# A Helical Minibinder at the Surface of a TfoX Domain Protein

The starting design was a 94-residue minibinder with three helices, the third of which lay across its target, a TfoX N-terminal domain-containing protein from Haematobacter. Every structure and binding verdict here came from prediction, not measurement.

Target sequence: MGEWQGSAMAWETGLEQLLREDMEPFGHFGERRMFGGLAFFRQGNMMAGLISRGIFYRIGKAAAPAALALPGVSPFQMGRMRALGGIVLLGDEAAGDDMIRGDLLAQAIRFTDSLPAK

Starting design: DVEEAERLIREFEELARRIENNPRARNRRNIRRLRRIFRALERVARRLIRRIDRALEDDDGLDEDEDIILIWQFGYYVEVLRLFRRILRRILRQ

Backbone model:
Amino acid sequence: MGEWQGSAMAWETGLEQLLREDMEPFGHFGERRMFGGLAFFRQGNMMAGLISRGIFYRIGKAAAPAALALPGVSPFQMGRMRALGGIVLLGDEAAGDDMIRGDLLAQAIRFTDSLPAK
Amino acid sequence: DVEEAERLIREFEELARRIENNPRARNRRNIRRLRRIFRALERVARRLIRRIDRALEDDDGLDEDEDIILIWQFGYYVEVLRLFRRILRRILRQ
């Protein structure tokens, strides 16, 4: 039986593995599966996660403009809604670049570490 | 609202799959029901977008996890609606 061309999209397991490998040196992260994605939390604050289009990182509004200049980095946008400020999306093809992933993760950890613990 | 959306999505997928995989299921009753489910999904989407628009007006920074999650879940729902619209159009053309 062939796969029916009408199933809802899900995130890429290969990118999930890469992000988990990136995070391992930095200790424990909370995680929450939700509709259409997987989110990771740092001290109770959302830090990063996976959607069908790639990896998002919460780096804060101050850092976002510089990050948007990196290859494959775009505003975090869901559907036709406005971009979420302070969150950037690394597209699934560009997510293969270990240096860009590492840079964005470091920024996300710094930003979420600056937030009150929840 | 998210629970309602998830139920409607499952109903649409099940019925649409049945119609496309089984010629005997392609009948007026099932097609009418499929259209009704899609219209219900569109109504849920409109309610959610109004709620999100209000949330965005009150908070220039979407730093609260729950607002981010709400917008994320709605955005995914919009992508599912685009897929379902394509499926419905495919079915109606036959």
């Amino acid at each position: 039986m062939g796969e029916w061309q009408g199933s809802a999209m899900a995130w890429e397991t290969g990118l999930e593995q890469l992000l988990r490998e990136d995070m391992e040196p930095f200790g424990h992260f909370g995680e929450r599966r939700m509709f259409g994605g997987l989110a990771f939390f740092r001290q109770g604050n959302m830090m990063a996660g996976l959607i069908s289009r790639g990896i998002f990182y919460r780096i804060g509004k101050a850092a976002a403009p510089a990050a948007l200049a990196l290859p494959g980095v775009s505003p975090f946008q869901m559907g036709r809604m406005r971009a979420l400020g302070g969150i950037v999306l690394l597209g699934d093809e560009a997510a293969g670049d270990d240096m860009i992933r590492g840079d964005l993760l470091a920024q996300a950890i710094r930003f979420t570490d600056s937030l009150p613990a929840k | 609202d998210v629970e309602e959306a998830e139920r409607l999505i499952r109903e649409f997928e099940e019925l649409a799959r049945r119609i496309e995989n089984n010629p005997r299921a392609r009948n007026r009753r099932n097609i009418r029901r499929l259209r009704r489910i899609f219209r219900a999904l569109e109504r849920v989407a409109r309610r959610l977008i109004r709620r999100i628009d209000r949330a965005l007006e009150d908070d220039d920074g979407l730093d609260e996890d729950e607002d981010i999650i709400l917008i994320w879940q709605f955005g995914y729902y919009v992508e599912v609606l685009r897929l379902f619209r394509r499926i419905l159009r495919r079915i109606l053309r036959q």

On the third helix, Ile68, Ile69 and Trp72 met a largely hydrophobic target surface, while Asp65 paired with target Arg58 and Lys118. The first helix leaned on target Trp4 and Phe35. Each round mutated the template, meaning the best design so far.

## Round 1: W72Q

Binder Trp72 lay among target Met34, Gly37, Leu38, Ala39, Met46, Ile51 and Phe56. W72Q, within this binding region, was predicted to disfavor binding strongly. No reliable pose emerged, probably because a smaller, polar glutamine could not replace the indole's broad hydrophobic face.

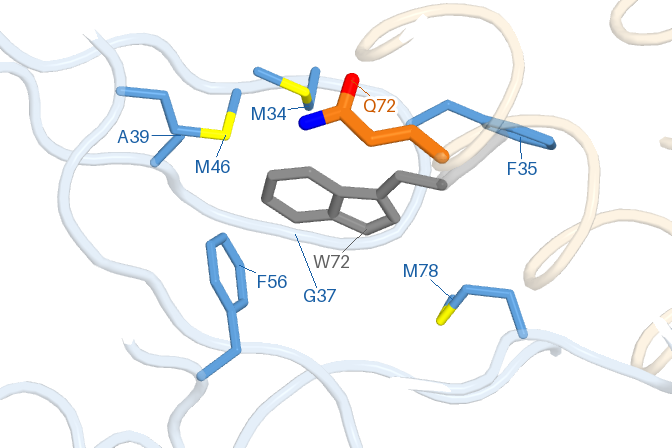
W72Q, laid onto the earlier pose near target Met34, Met46 and Phe56, with the old side chain gray, the new one orange and target residues blue. In every panel, a dashed line is a polar contact in that particular model; a bond that most other predictions lack is treated as absent in the text.

## Round 2: Q73L

Binder Gln73 only grazed target Met34 and Phe35. For Q73L, the computed verdict was weaker binding than the template's. The variant could not be placed with confidence, a loss those faint contacts did not explain.

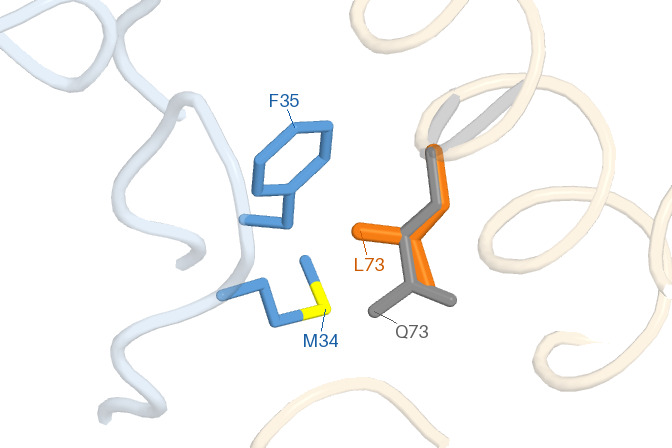
Q73L beside target Met34 and Phe35.

## Round 3: D65W

Besides its salt bridges, binder Asp65 touched target Phe41, Asn45 and Met46 and hydrogen-bonded to the Met46 backbone. With D65W, predicted binding weakened. The pose became uncertain; a bulky indole presumably fitted poorly among these polar partners.

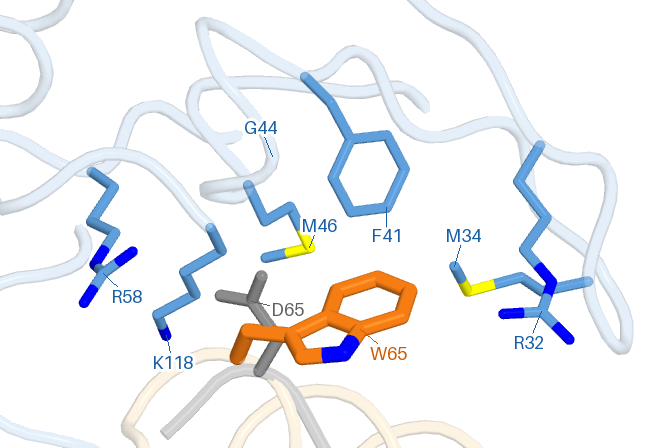
D65W near target Phe41, Met46, Arg58 and Lys118.

## Round 4: R17F and D65Y

Binder Arg17 rested on target Trp4, and Asp65 bridged to target Arg58 and Lys118. Against the template, R17F with D65Y was modelled as weaker. No dependable pose resulted. Another aromatic ring at position 65 was a plausible cause, though the mutations were not separated.

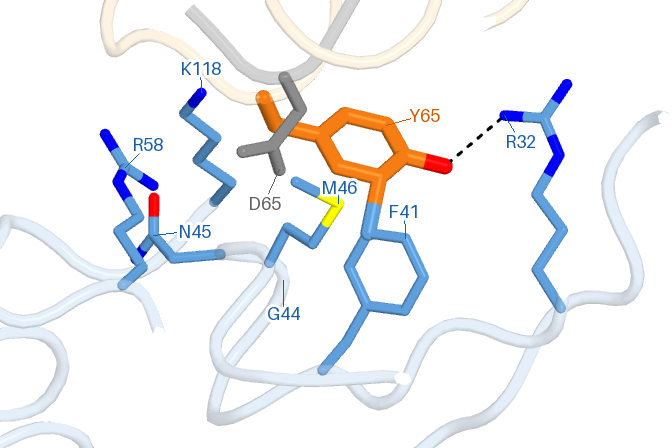
D65Y near target Asn45, Met46, Arg58 and Lys118.

## Round 5: V2E

Binder Val2, at the start of the first helix, had no lasting target contact. V2E was predicted to favor binding and entered the template.

Glu2 settled against target Phe35, which exchanged binder Glu6 and Ile9 for Ile69 and Trp72. Target Leu84 likewise traded binder Leu62 for Ile68. The longer side chain may have helped seat Phe35 against the third helix.

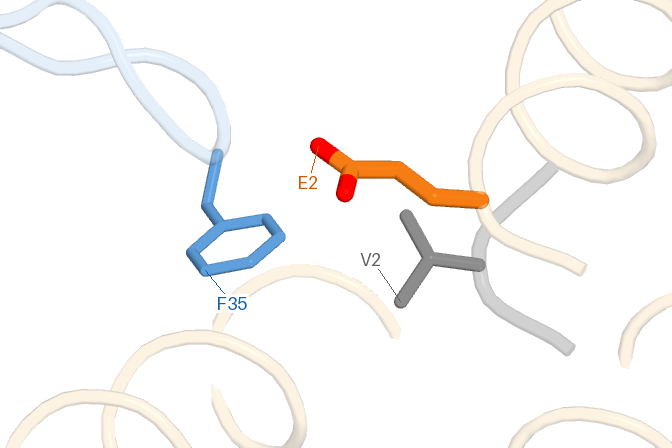
V2E beside target Phe35.

## Round 6: D65L

Binder Asp65 still held target Arg58, Lys118 and the Met46 backbone. The prediction for D65L was binding far weaker than the template's, with no trustworthy pose. Leucine branches like aspartate, but its side chain cannot form hydrogen bonds, which suggested that the site needed polarity.

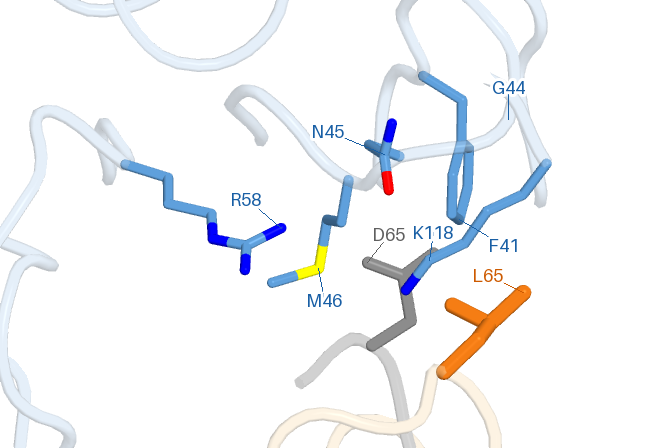
D65L near target Met46, Arg58 and Lys118.

## Round 7: E57R and D65Q

Binder Glu57, on the second helix, made no persistent target contact, whereas Asp65 occupied its polar network. With E57R and D65Q, predicted binding improved, and both were carried forward.

Arg57 found no steady partner. Gln65 gave up the salt bridges but hydrogen-bonded to target Arg58 and the backbones of Gly44 and Met46. An amide both donates and accepts hydrogen bonds, which may have suited this site, although neither mutation could be credited alone.

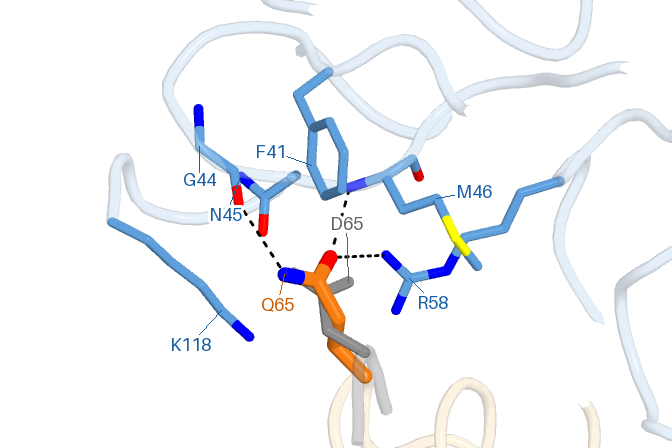
D65Q near target Gly44, Met46 and Arg58.

## Round 8: E79I

Binder Glu79, farther along the third helix, formed a salt bridge with target Arg53. Compared with the template, E79I was computed to bind far more weakly. Its placement was unresolved, perhaps because isoleucine left Arg53 without its countercharge.

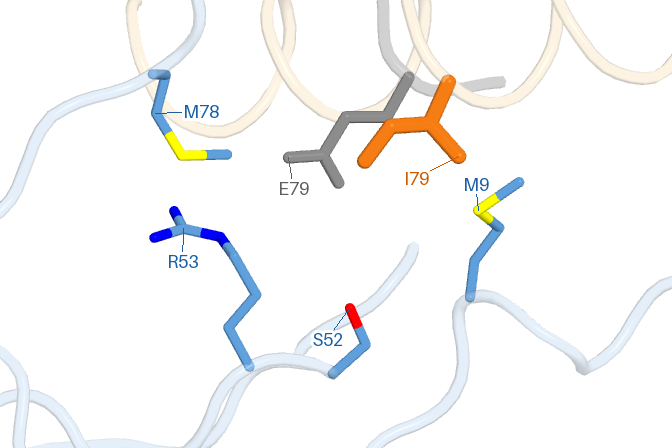
E79I near target Met9, Arg53 and Met78.

## Round 9: I9V and E13L

On the binder's first helix, Ile9 now lacked a regular partner, and Glu13 lay against target Trp4. Together, I9V and E13L were predicted to disfavor binding.

Both new residues touched Trp4, but binder Ala16, Arg17 and Glu20 let go of it. Fresh contacts with target Glu3 and Met78 apparently did not compensate, and each mutation's share remained unknown.

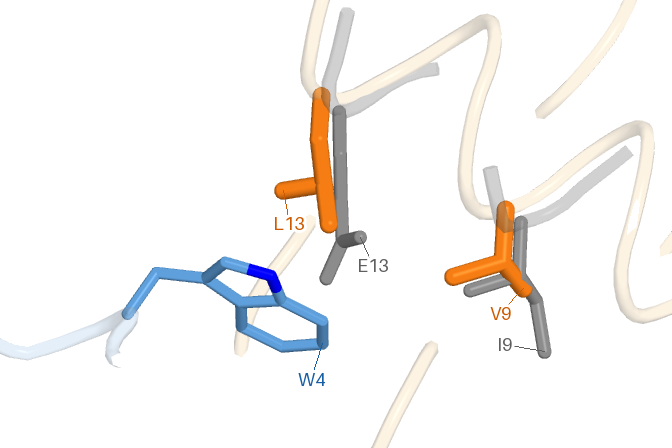
E13L and I9V beside target Trp4, with the old binder laid onto the new pose.

## Round 10: E2K

Binder Glu2 leaned on target Phe35. For the charge reversal E2K, modelled binding fell below the template's. Lys2 touched target Met34 instead. Target Arg32 and Arg33, just along the chain, may have made a positive charge less welcome than a negative one.

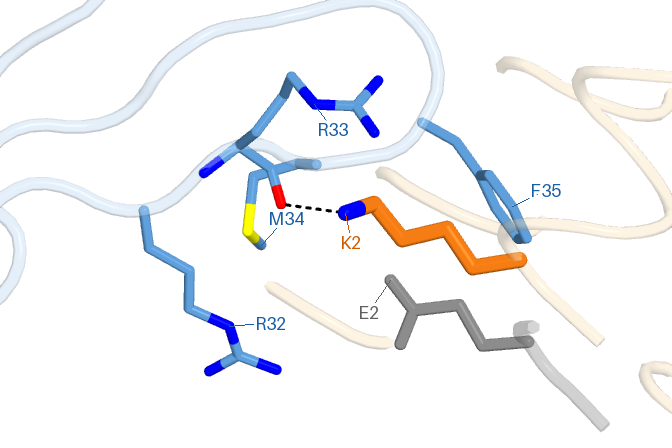
E2K near target Arg32, Arg33, Met34 and Phe35.

## Round 11: Q65N

Binder Gln65 hydrogen-bonded to target Gly44, Met46 and Arg58 and nestled against Asn45 and Met46. With Q65N, predicted binding held steady, and the template kept glutamine. The shorter amide retained only the backbone bonds to Gly44 and Met46, suggesting that these mattered more than the contacts it lost.

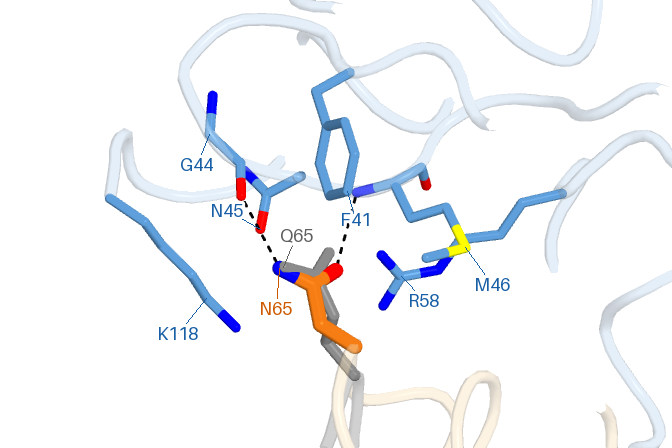
Q65N near target Gly44, Asn45, Met46 and Arg58.

## Round 12: Q65K

Q65K replaced the same binder amide, bonded to target Arg58 and the nearby backbone, with a long, positively charged side chain. Set against the template, it was far weaker in predicted binding. No convincing pose was found. Lysine's ammonium group cannot accept hydrogen bonds and was probably repelled by target Arg58 and Lys118.

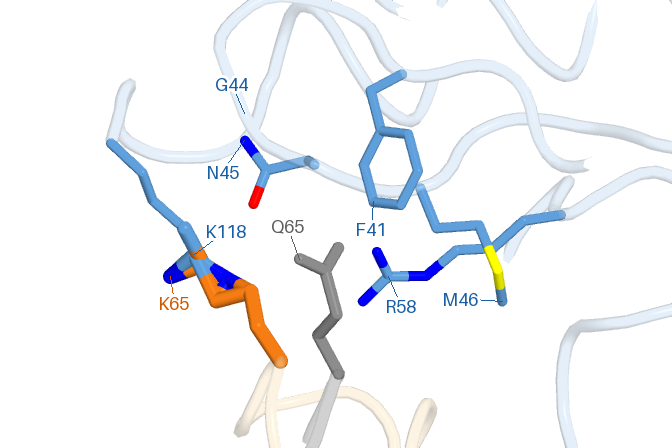
Q65K near target Gly44, Arg58 and Lys118.

## Round 13: F74R

Binder Phe74, on the third helix, lay against target Met81. F74R was predicted to favor binding and joined the template.

Arg74 kept the Met81 contact, plausibly through its aliphatic stem. Binder Glu13 gained a hydrogen bond to target Ser7, and Leu83 reached target Ala8, while some contacts with target Trp4 and Met78 lapsed. These scattered changes offered no single explanation, but an aromatic ring appeared unnecessary here.

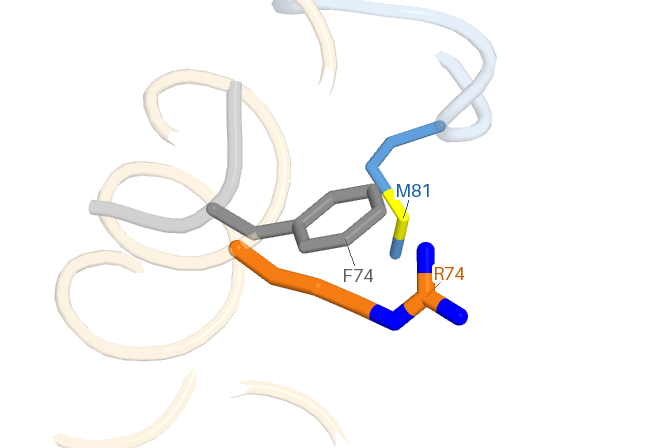
F74R beside target Met81.

## Round 14: R17M, Q65H and Y76Q

Binder Arg17 touched target Trp4, Gln65 bonded to target Gly44, Met46 and Arg58, and Tyr76 covered target Met9, Phe35, Gly36 and Met78. The computed verdict on R17M, Q65H and Y76Q together was much weaker binding than the template's.

Met17 stayed on Trp4. His65 kept the Met46 bond but lost those to Gly44 and Arg58, and Gln76 lost Met9. Binder Trp72 also parted from Phe35. Poorer hydrogen bonding and thinner packing may both have contributed.

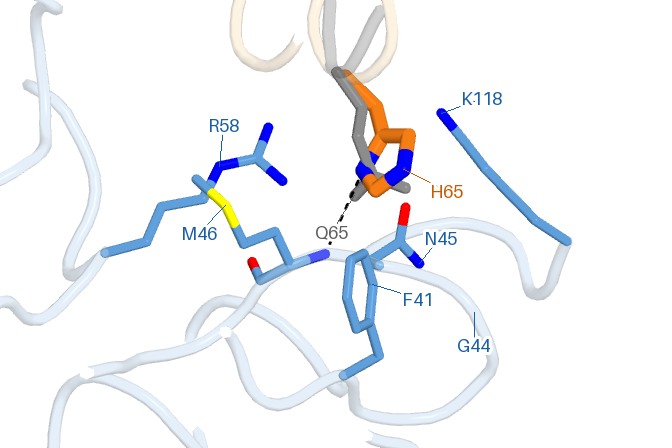
Q65H near target Phe41, Gly44, Met46 and Arg58.

## Round 15: E13D, A55I and I71V

Binder Glu13 contacted target Trp4 and Ser7, Ala55 on the second helix had no stable target partner, and Ile71 met target Met81 and Leu84. With E13D, A55I and I71V, predicted binding improved, and all three entered the template.

Asp13 kept Trp4 but lost Ser7, Ile55 remained unengaged, and Val71 kept its neighbors. Elsewhere, binder Ile9 replaced Arg17 against Trp4, and Gln65 reached target Lys118, while Ile68 and Trp72 each shed some packing. This mixed exchange neither explained the gain nor singled out a mutation.

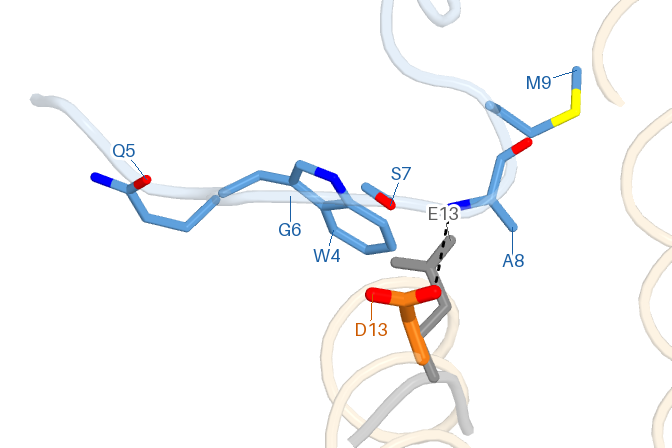
E13D near target Trp4, Ser7 and Ala8.

## Round 16: F84V

Binder Phe84, late in the third helix, had no consistent target contact. F84V and the template were about equivalent in predicted binding, so phenylalanine stayed. Val84 touched target Trp4, while binder Glu79 lost its salt bridge to target Arg53; the changes may have offset each other.

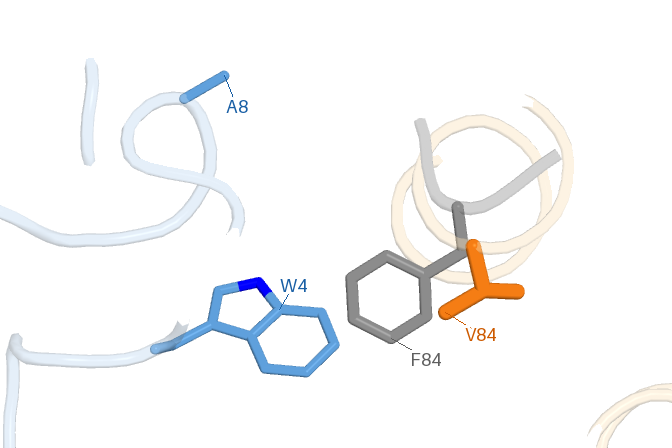
F84V near target Trp4 and Ala8.

## Round 17: Y76M

Binder Tyr76 spanned target Met9, Phe35, Gly36 and Met78. Y76M, in the middle of the binding region, was predicted to disfavor binding heavily.

The pose shifted, leaving Met76 against target Gly36 and Ile51. Binder Trp72 lost both its packing and its backbone hydrogen bond with Phe35, and Asp13 left target Trp4. The flat tyrosine ring had probably braced the interface in a way that flexible methionine could not.

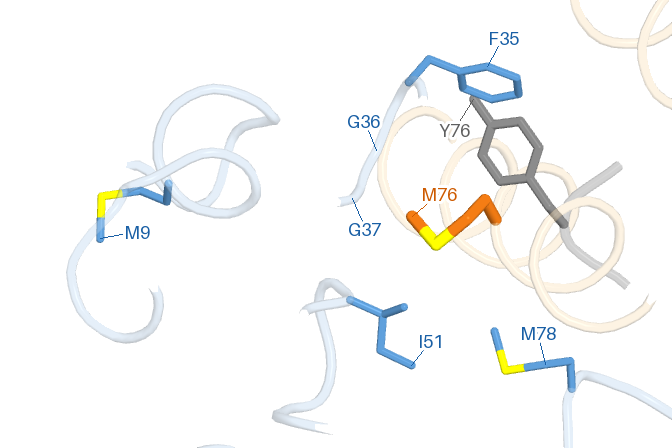
Y76M near target Met9, Phe35, Gly36, Ile51 and Met78.

## The final design and what the target wanted

The best design came from round 15 and carried V2E, E13D, A55I, E57R, D65Q, I71V and F74R. Its interface was confidently modelled, and its predicted binding was far better than the starting design's.

Final design: DEEEAERLIREFDELARRIENNPRARNRRNIRRLRRIFRALERVARRLIRRIDRILRDDDGLDEQEDIILVWQRGYYVEVLRLFRRILRRILRQ

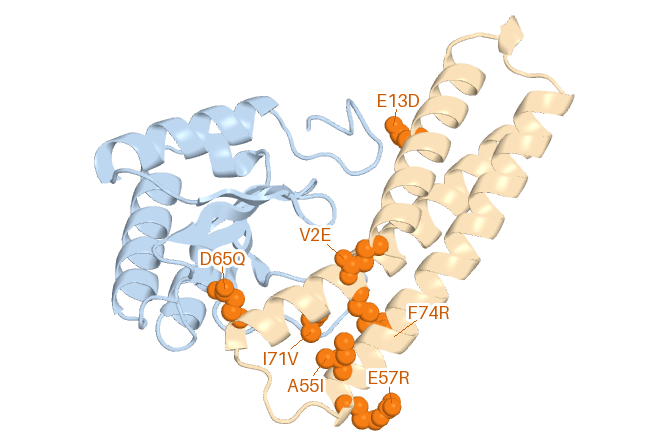
The whole final complex, with the target pale blue, the binder pale orange and side chains that differ from the start as orange spheres.

The predictions favored an interface carried by the binder's third helix, with aromatic residues at its center. Trp72 covered the hydrophobic surface around target Met34, Met46 and Phe56, and Tyr76 lay across target Phe35 and Gly36. Aliphatic Ile68 and Val71 extended this packing toward target Leu84.

Polar anchors were favored on either side: an amide, glutamine or asparagine, at binder position 65 for the backbones of target Gly44 and Met46, and glutamate at 79 for target Arg53. At the margins, the predictions preferred glutamate at binder position 2, glutamine over leucine at 73, and arginine over phenylalanine at 74. They disfavored replacing the rings at 72 and 76 with flexible chains, removing the acid at 79, putting lysine at 2, and placing a large aromatic, hydrophobic or positive side chain at 65.